# Mutating a nanobody against signal recognition particle 19 kDa protein

The target was the signal recognition particle 19 kDa protein from Candidatus Bathyarchaeota archaeon.

Target sequence: MRRRDEIVLWPAYFDLTKTRSQGRRVPKKLAKANPSVDDIAKALQSLNVPHRIVPDAAYPRIPYERKGMILVKKVMPKNKFIKEVAAKIESSRSISGARKT

Starting nanobody, numbered sequentially along the chain: QVQLVESGGGLVQAGGSLRLSCAASRRSLDYANRAWFRQAPGKEREFVAKINWDGRSTTYGDSVKGRFTISRDKGKNTVYLQMDSLKPEDTAVYYCAAATWYYNDNPESYFDYWGQGTQVTVSS

Predicted starting complex, target first:
């Protein structure tokens, strides 16, 4: 039985090291190398979006990788949402990590 | 099916301390937000404390702030409630709970998994 109000976010969607046929769903400029479910969850917390981590799930296109997935309550069209999450992952990663003293 | 098991309840004098433990029986709860609630006889169930899946974000009920500390094992399987400076009004059955969905608020209705409870009695 599936839940109609939930969408799945896979780490591969945001992964700079994956091709689109391997599952990347954002332009490379919005992607991160080897993103984790933790990275996605922190972005979702910042966006105040309800979510659930499923840590051992395997992406069907790459079943030998068990990097998990995140379930999210649908709040907007999935493609637009994926880009907003990707932007949040990227901005959180780089802003305070600059060499500042 | 019981997926959460509380332990560590008992009788303690006012001003004393007690440590409750809550073990999860399933790995899917390792990434769950965990919480303690309590219910005294004839009263509604009351939120006590919550800890997020990563162990870094905690929230406390107003009646226990500064006296109780929630913590989480580095294996994420077991959650603890350290209860210091206990008062007779802390007497209750203490329930641990888990929510696999993250929300910013702590409504009781978001917690899907509950333990059977452990009695804490604080004598005056």
């Amino acid at each position: 039985m599936r839940r109609r109000d939930e969408i799945v976010l896979w780490p591969a969607y945001f992964d700079l090291t994956k091709t689109r046929s391997q599952g990347r769903r954002v332009p490379k400029k919005l992607a991160k190398a080897n993103p984790s479910v933790d990275d996605i969850a922190k972005a979702l917390q910042s966006l105040n979006v309800p979510h659930r981590i499923v840590p051992d799930a395997a992406y069907p296109r790459i079943p030998y990788e068990r990097k998990g997935m995140i379930l999210v309550k649908k709040v907007m069209p999935k493609n637009k949402f994926i880009k907003e999450v990707a932007a949040k992952i990227e901005s959180s990663r780089s802003i305070s990590g600059a060499r500042k003293t | 099916q019981v997926q959460l098991v509380e332990s560590g309840g008992g009788l303690v004098q006012a001003g004393g301390s007690l440590r409750l433990s809550c073990a999860a029986s399933r790995r899917s709860l390792d990434y769950a937000n965990r919480a303690w609630f309590r219910q005294a006889p004839g009263k509604e169930r009351e939120f006590v404390a919550k800890i997020n899946w990563d162990g870094r974000s905690t929230t406390y009920g107003d009646s226990v702030k500064g006296r109780f500390t929630i913590s989480r094992d580095k294996g994420k399987n077991t959650v603890y409630l350290q209860m210091d400076s206990l008062k007779p009004e802390d007497t209750a059955v203490y329930y641990c709970a888990a929510a696999t969905w993250y929300y910013n608020d702590n409504p009781e209705s978001y917690f899907d998994y509950w333990g059977q409870g452990t009695q804490v009695t604080v004598s005056s």

All structures and outcomes here were computed, and none was confirmed by experiment.

## W53Y

The CDR2 mutation W53Y gave a better predicted binder than the starting design. The tryptophan had rested against target D38, A41 and I53. Tyrosine lay against target A41, H51 and I53 and formed hydrogen bonds to Q45 and H51. The gain probably came from keeping an aromatic ring while adding a hydroxyl that could reach these polar side chains. This candidate became the parent sequence.

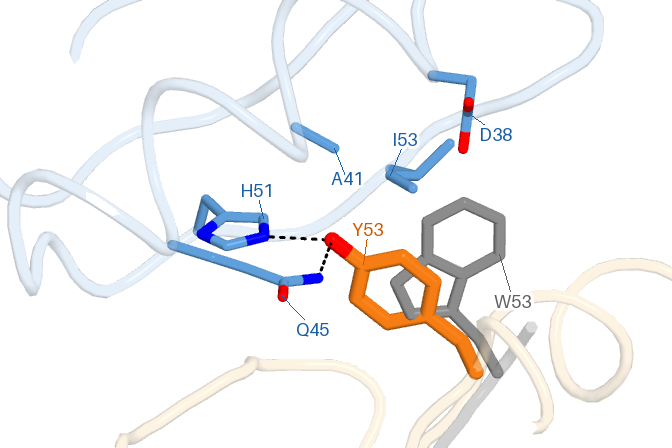
W53Y beside target D38, A41, Q45, H51 and I53, with the old side chain gray, the new one orange and target residues blue. In every panel, a dashed line is a polar contact in that particular model; the text goes by what most predictions agree on, which may be fewer bonds.

## N52Y+T100R

Combining N52Y in CDR2 with T100R in CDR3 produced a better predicted binder. Binder N52 had only grazed target Q45, whereas the longer tyrosine settled against Q45 and H51 and hydrogen-bonded to H51 and the backbone of A41. Binder Y53 traded its earlier hydrogen bonds for one to target D38, and binder S57 gained one to target Q45.

Binder R100 lay against target R52, as the threonine had, but brought like charges close together. The new tyrosine contacts offered the likelier explanation for the gain, although neither mutation was tested alone. Both were carried forward.

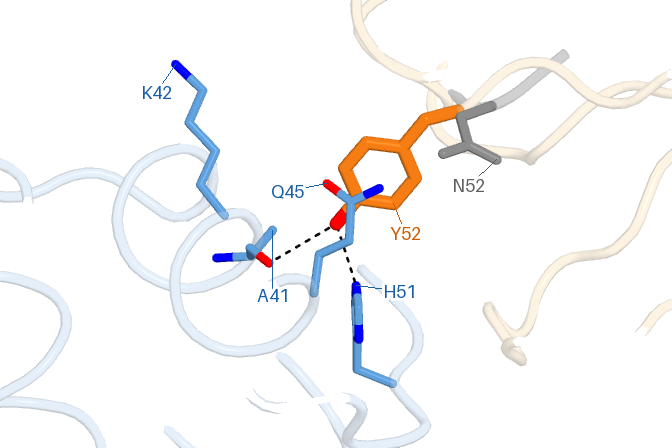
N52Y with target A41, K42, Q45 and H51.

## N33Q+R34M+N104P+Y110H

The candidate carrying N33Q+R34M+N104P+Y110H was a better predicted binder than its parent. Binder positions 33 and 34 in CDR1 and 110 in CDR3 had no lasting contact with the target before or after. At CDR3 position 104, proline stayed against target N48 but gave up the asparagine's hydrogen bond.

The contacts did not explain the improvement. Proline restricts backbone motion and might have steadied the loop, but any of the mutations could have contributed. All four entered the parent sequence.

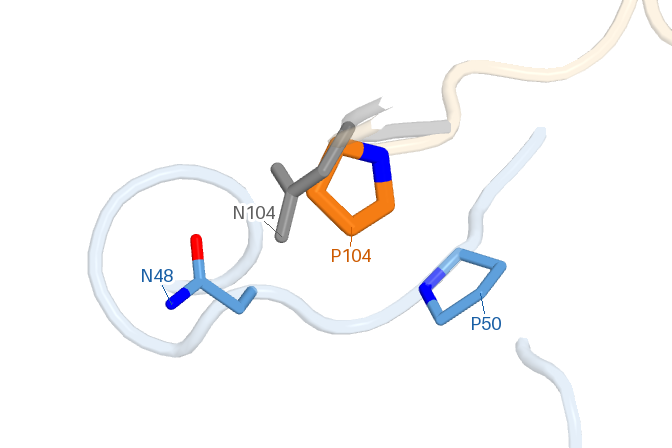
N104P near target N48 and P50.

## T58Q

With T58Q, predicted binding was about the same. Neither threonine nor glutamine at this CDR2 position engaged the target consistently, so exchanging one neutral polar side chain for another presumably changed little at the interface. The parent sequence was kept.

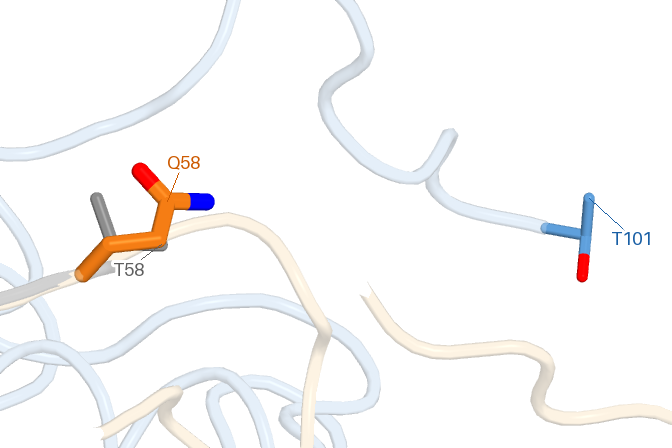
T58Q, shown with target T101.

## Y103D

Y103D made the nanobody a poorer predicted binder and was not kept. The CDR3 tyrosine had lain against target P50, which aspartate hardly reached. Aromatic rings pair well with proline rings, and a short, charged side chain was probably a poor substitute. Elsewhere, binder D105 gained a hydrogen bond to target N48, while binder Y52 lost its bond to the backbone of target A41.

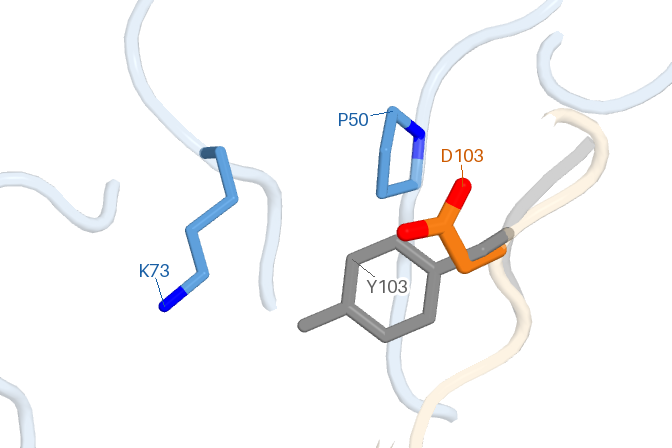
Y103D beside target P50 and K73.

## S57R

The S57R candidate was neither a better nor a poorer predicted binder. Arginine preserved the serine's hydrogen bond to target Q45 and also leaned against that residue, and binder Y102 gained its own hydrogen bond to Q45. Extra contacts need not bring a net gain, and here the cost of ordering a long, flexible side chain may have offset them. The parent sequence retained serine.

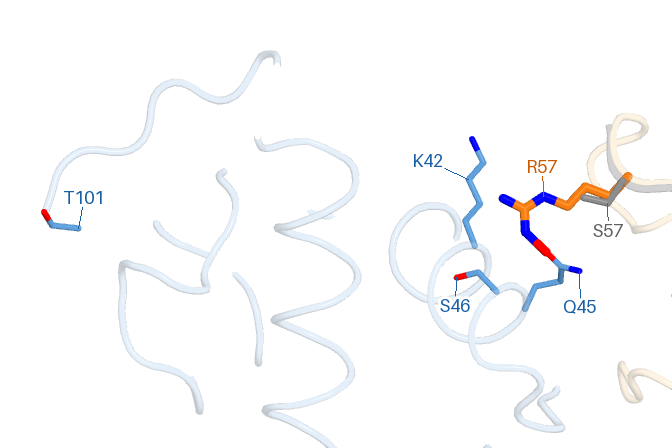
S57R with target K42, Q45, S46 and T101.

## Y102I

A poorer predicted binder resulted from Y102I in CDR3. Isoleucine kept the main-chain hydrogen bond to the backbone of target H51 and still touched that residue, but lost the tyrosine's contact with target Q45. Binder Y52 also stopped resting against target H51. Backbone pairing was apparently only part of this position's role, with the large ring helping to fill the space between the target's helix and strand. The mutation was dropped.

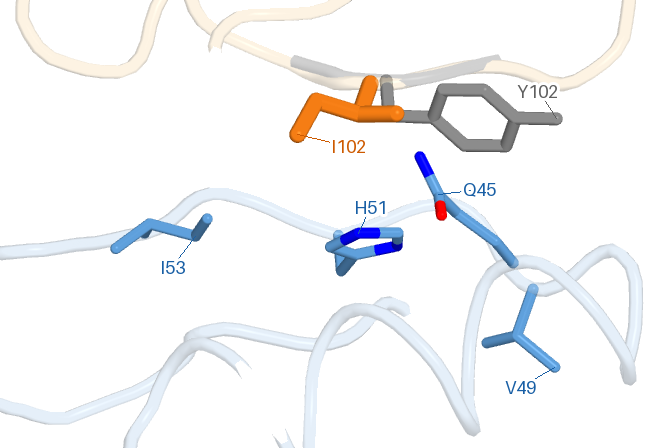
Y102I among target Q45, V49, H51 and I53.

## S57K+R100Q

Together, S57K+R100Q yielded a poorer predicted binder, and the parent sequence stayed as it was. Binder K57 touched target Q45 without the serine's hydrogen bond. Binder Q100 remained against target R52, and binder P104 picked up a contact with target V49. Removing the like-charge pairing was therefore not enough to improve this candidate. The lost hydrogen bond, the loss of arginine's long side chain, or both could have been responsible.

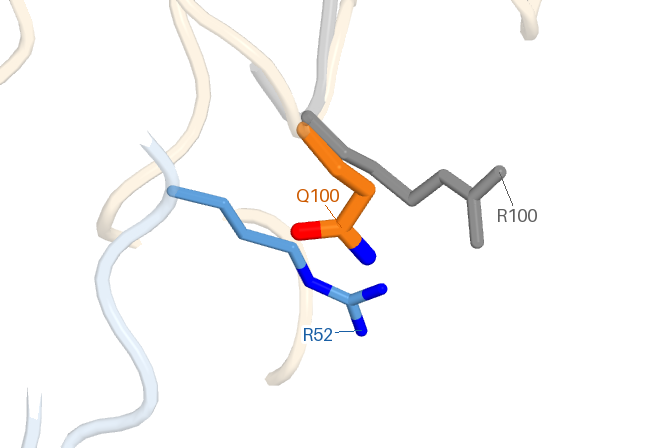
R100Q next to target R52.

## Y52L+Y53L+T58K+P104T

The combination Y52L+Y53L+T58K+P104T was a far poorer predicted binder and was discarded. Neither leucine held a contact with the target, so the tyrosines' interactions with target D38, A41, Q45, H51 and I53 disappeared. Binder K58 stayed out of the interface, and T104 only brushed target Q45 and N48.

The nanobody also shifted, and its Y31 and S57 lost their usual interactions. New contacts linked binder A32, D54 and R56 to target R52, I53 and H51, respectively. Leucine lacks tyrosine's reach and hydroxyl, which plausibly explained much of the damage, though the mutations were not separated.

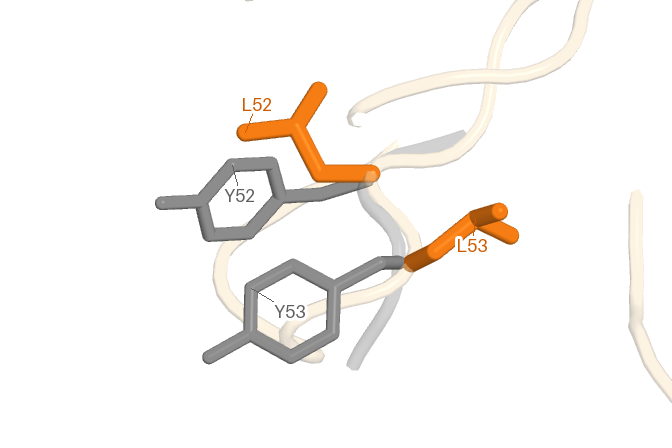
Y52L and Y53L, with the old binder laid onto the new pose and no target residue near enough to draw.

## Y53S+W101L

Y53S+W101L gave a much poorer predicted binder, which could not be placed reliably on the target. In the parent sequence, W101 of CDR3 had the broadest footprint, spanning target E6, P50, H51, R52, L71, V72 and K73. Leucine probably could not cover that surface, and serine at binder position 53 removed another ring at the same time. The share due to each was unknown, and neither was kept.

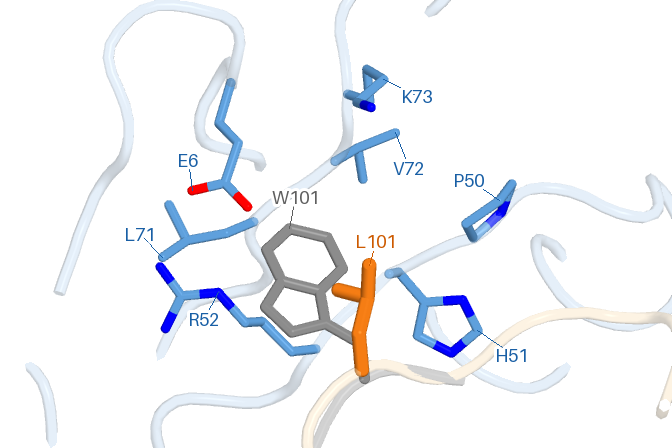
W101L with target E6, P50, H51, R52, L71, V72 and K73.

## Y52R+Y53R+Y102N+Y103F

Introducing Y52R+Y53R+Y102N+Y103F left a far poorer predicted binder that was not carried forward. Its position on the target was too uncertain for new contacts to be read. The parent's tyrosines had covered target D38, A41 and Q45 on the helix, along with P50, H51 and I53. Flexible arginines and a small asparagine were unlikely to reproduce that fit. The effect of the conservative Y103F could not be judged in such company.

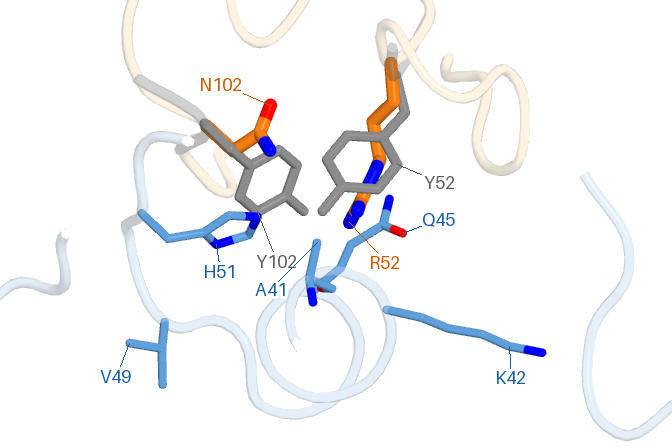
Y102N and Y52R laid onto the earlier design's pose, with target A41, K42, Q45, V49 and H51.

## Y103L

On its own, Y103L made a far poorer predicted binder. Leucine still sat against target P50, as tyrosine had, so the contacts did not account for the size of the loss. Taken with Y103D, the result suggested that something particular to tyrosine, perhaps its flat ring, mattered more than hydrophobicity alone. The parent sequence kept Y103.

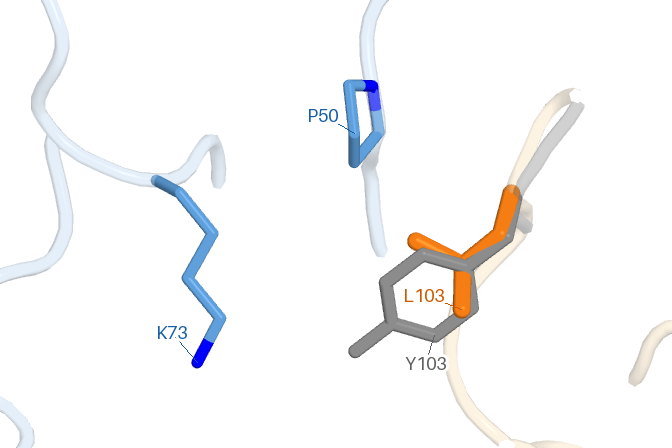
Y103L beside target P50 and K73.

## R56Y+S57E+T58I+R100D

The R56Y+S57E+T58I+R100D candidate proved a much poorer predicted binder and was set aside. Binder Y56 reached target D38 and I53, where arginine had made no stable contact, and E57 touched and hydrogen-bonded to target Q45. Binder I58 remained uninvolved, while D100 scarcely met target R52 despite their opposite charges.

The nanobody moved, bringing its P104 against target V49 and giving its D105 a backbone hydrogen bond with target N48. Meanwhile, binder Y52 lost its bond to target A41 and its contact with Q45, and binder Y53 lost its bond to target D38. The new contacts seemed to come at the expense of more valuable ones.

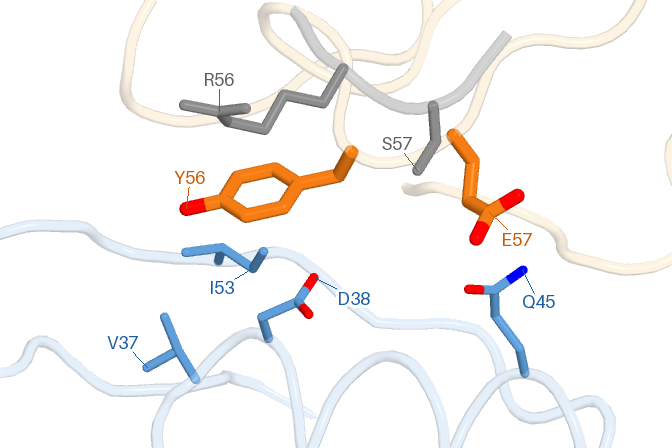
R56Y and S57E with target V37, D38, Q45 and I53, the old binder laid onto the new pose.

## Y53W

The reversion Y53W gave a comparable predicted binder, so the parent sequence kept tyrosine. Tryptophan covered the same target residues, D38, A41 and I53, without the hydrogen bond to D38. Binder Y31 bonded to target D38 instead, and binder D54 came against target K42.

Tyrosine had been the better residue here when binder position 52 was asparagine. Its advantage probably faded once Y52 and S57 took over the hydrogen bonds to target H51 and Q45, an example of a mutation's value depending on its neighbors.

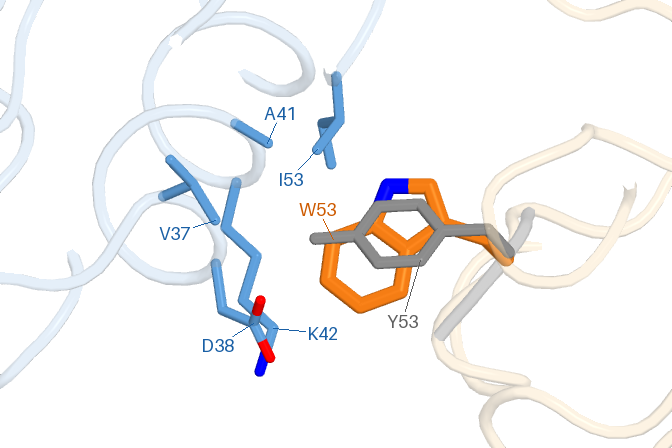
Y53W among target V37, D38, A41, K42 and I53.

## Y53A+R100K+Y102R+Y103W

With Y53A+R100K+Y102R+Y103W, the nanobody became a far poorer predicted binder, and no dependable model of the complex emerged. Alanine removed the ring that had covered target D38, A41 and I53, and arginine replaced the one beside target Q45 and H51. Those losses were plausible causes, but the milder exchanges at binder positions 100 and 103 could not be ruled out. None was adopted.

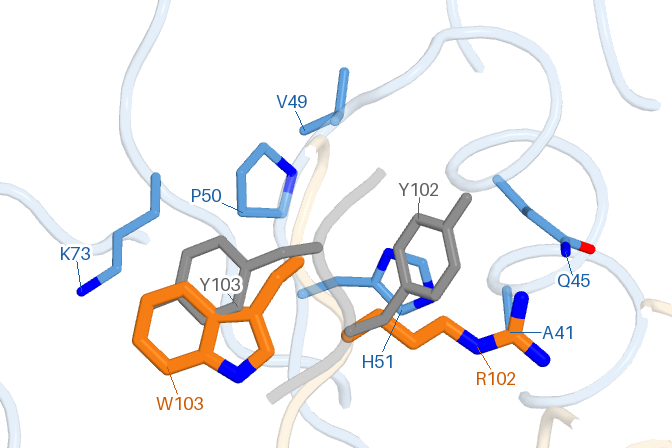
Y102R and Y103W laid onto the earlier design's pose, with target A41, Q45, V49, P50, H51 and K73.

## Y31F+S57T+T58D+P104S

Y31F+S57T+T58D+P104S was a poorer predicted binder than the parent sequence and did not replace it. In CDR1, phenylalanine lost the tyrosine's contacts with target I53 and P55. Binder T57 only skimmed target Q45, without the hydrogen bond, while D58 made no regular contact and S104 stayed against target N48.

Binder Y53 also came away from target D38 and A41, although binder D30 now touched target P55 and binder Y52 touched target I53. Individually modest changes may together have loosened the fit of CDR1 and CDR2.

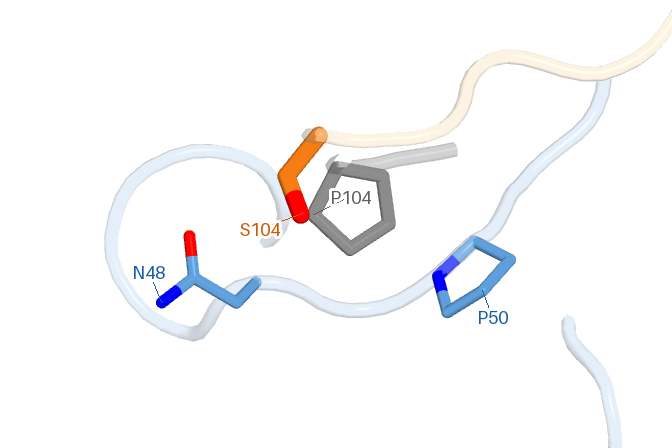
P104S near target N48 and P50.

## Y52N+R100E

Pairing Y52N with R100E produced a far poorer predicted binder, and neither mutation was kept. Binder E100 formed a salt bridge with target R52, but N52 lost the tyrosine's interactions with target A41, Q45 and H51. Binder Y53 no longer rested on target D38 and A41, and binder S57 lost its bond to target Q45. Binder R27 also approached the like-charged target R52, and binder P104 touched target V49. Any benefit of the salt bridge was probably outweighed by the disruption around CDR2.

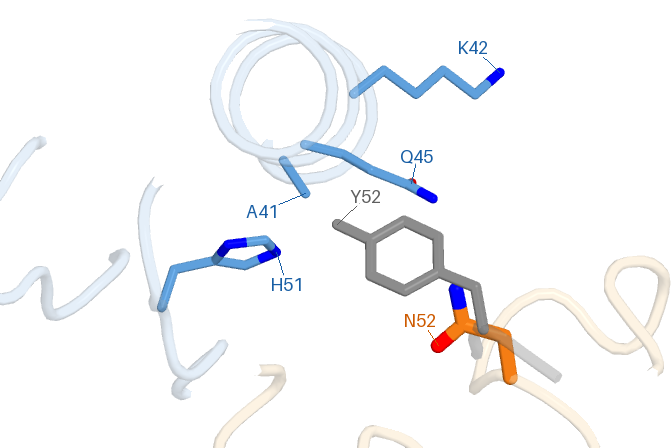
Y52N with target A41, K42, Q45 and H51.

## The final design

The best design overall carried N33Q+R34M+N52Y+W53Y+T100R+N104P+Y110H. It was a far better predicted binder than the starting nanobody, and its interface was modelled with confidence.

Final sequence: QVQLVESGGGLVQAGGSLRLSCAASRRSLDYAQMAWFRQAPGKEREFVAKIYYDGRSTTYGDSVKGRFTISRDKGKNTVYLQMDSLKPEDTAVYYCAAARWYYPDNPESHFDYWGQGTQVTVSS

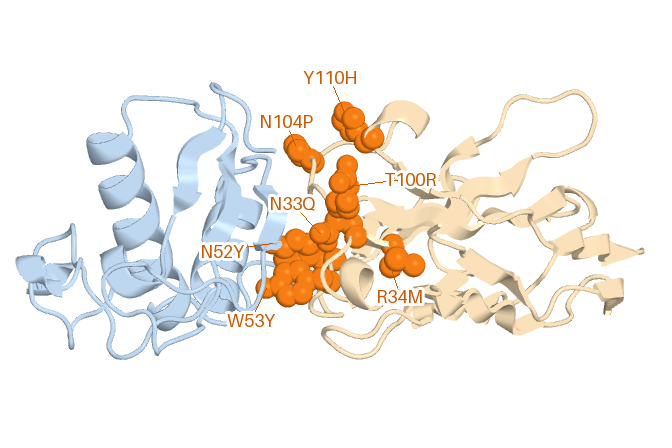
The final complex, with the target pale blue, the binder pale orange and side chains that differ from the start as orange spheres.

## What this target wanted from a binder

The predictions favored aromatic side chains spread over the target's helix at D38, A41 and Q45 and the neighboring stretch from P50 to P55. In CDR2, that meant tyrosine at binder position 52, supplying both a ring and hydrogen bonds, with tyrosine or tryptophan beside it at 53. Serine and arginine served about equally at 57, each bonding to target Q45.

In CDR3, the favored arrangement had W101 covering a broad patch, Y102 pairing with the backbone of target H51 while reaching Q45, and Y103 against target P50. Single mutations supported both of these tyrosines. The evidence for binder W101, Y52, Y31, R100 and P104 came only from contacts and combined mutations, while position 58 lay outside the interface and tolerated glutamine.

The predictions argued against replacing the interface rings with small, aliphatic or charged side chains. They also gave no support to matching the charge of target R52 with an acid at binder position 100, at least in candidates that disturbed the CDR2 tyrosines' contacts at the same time.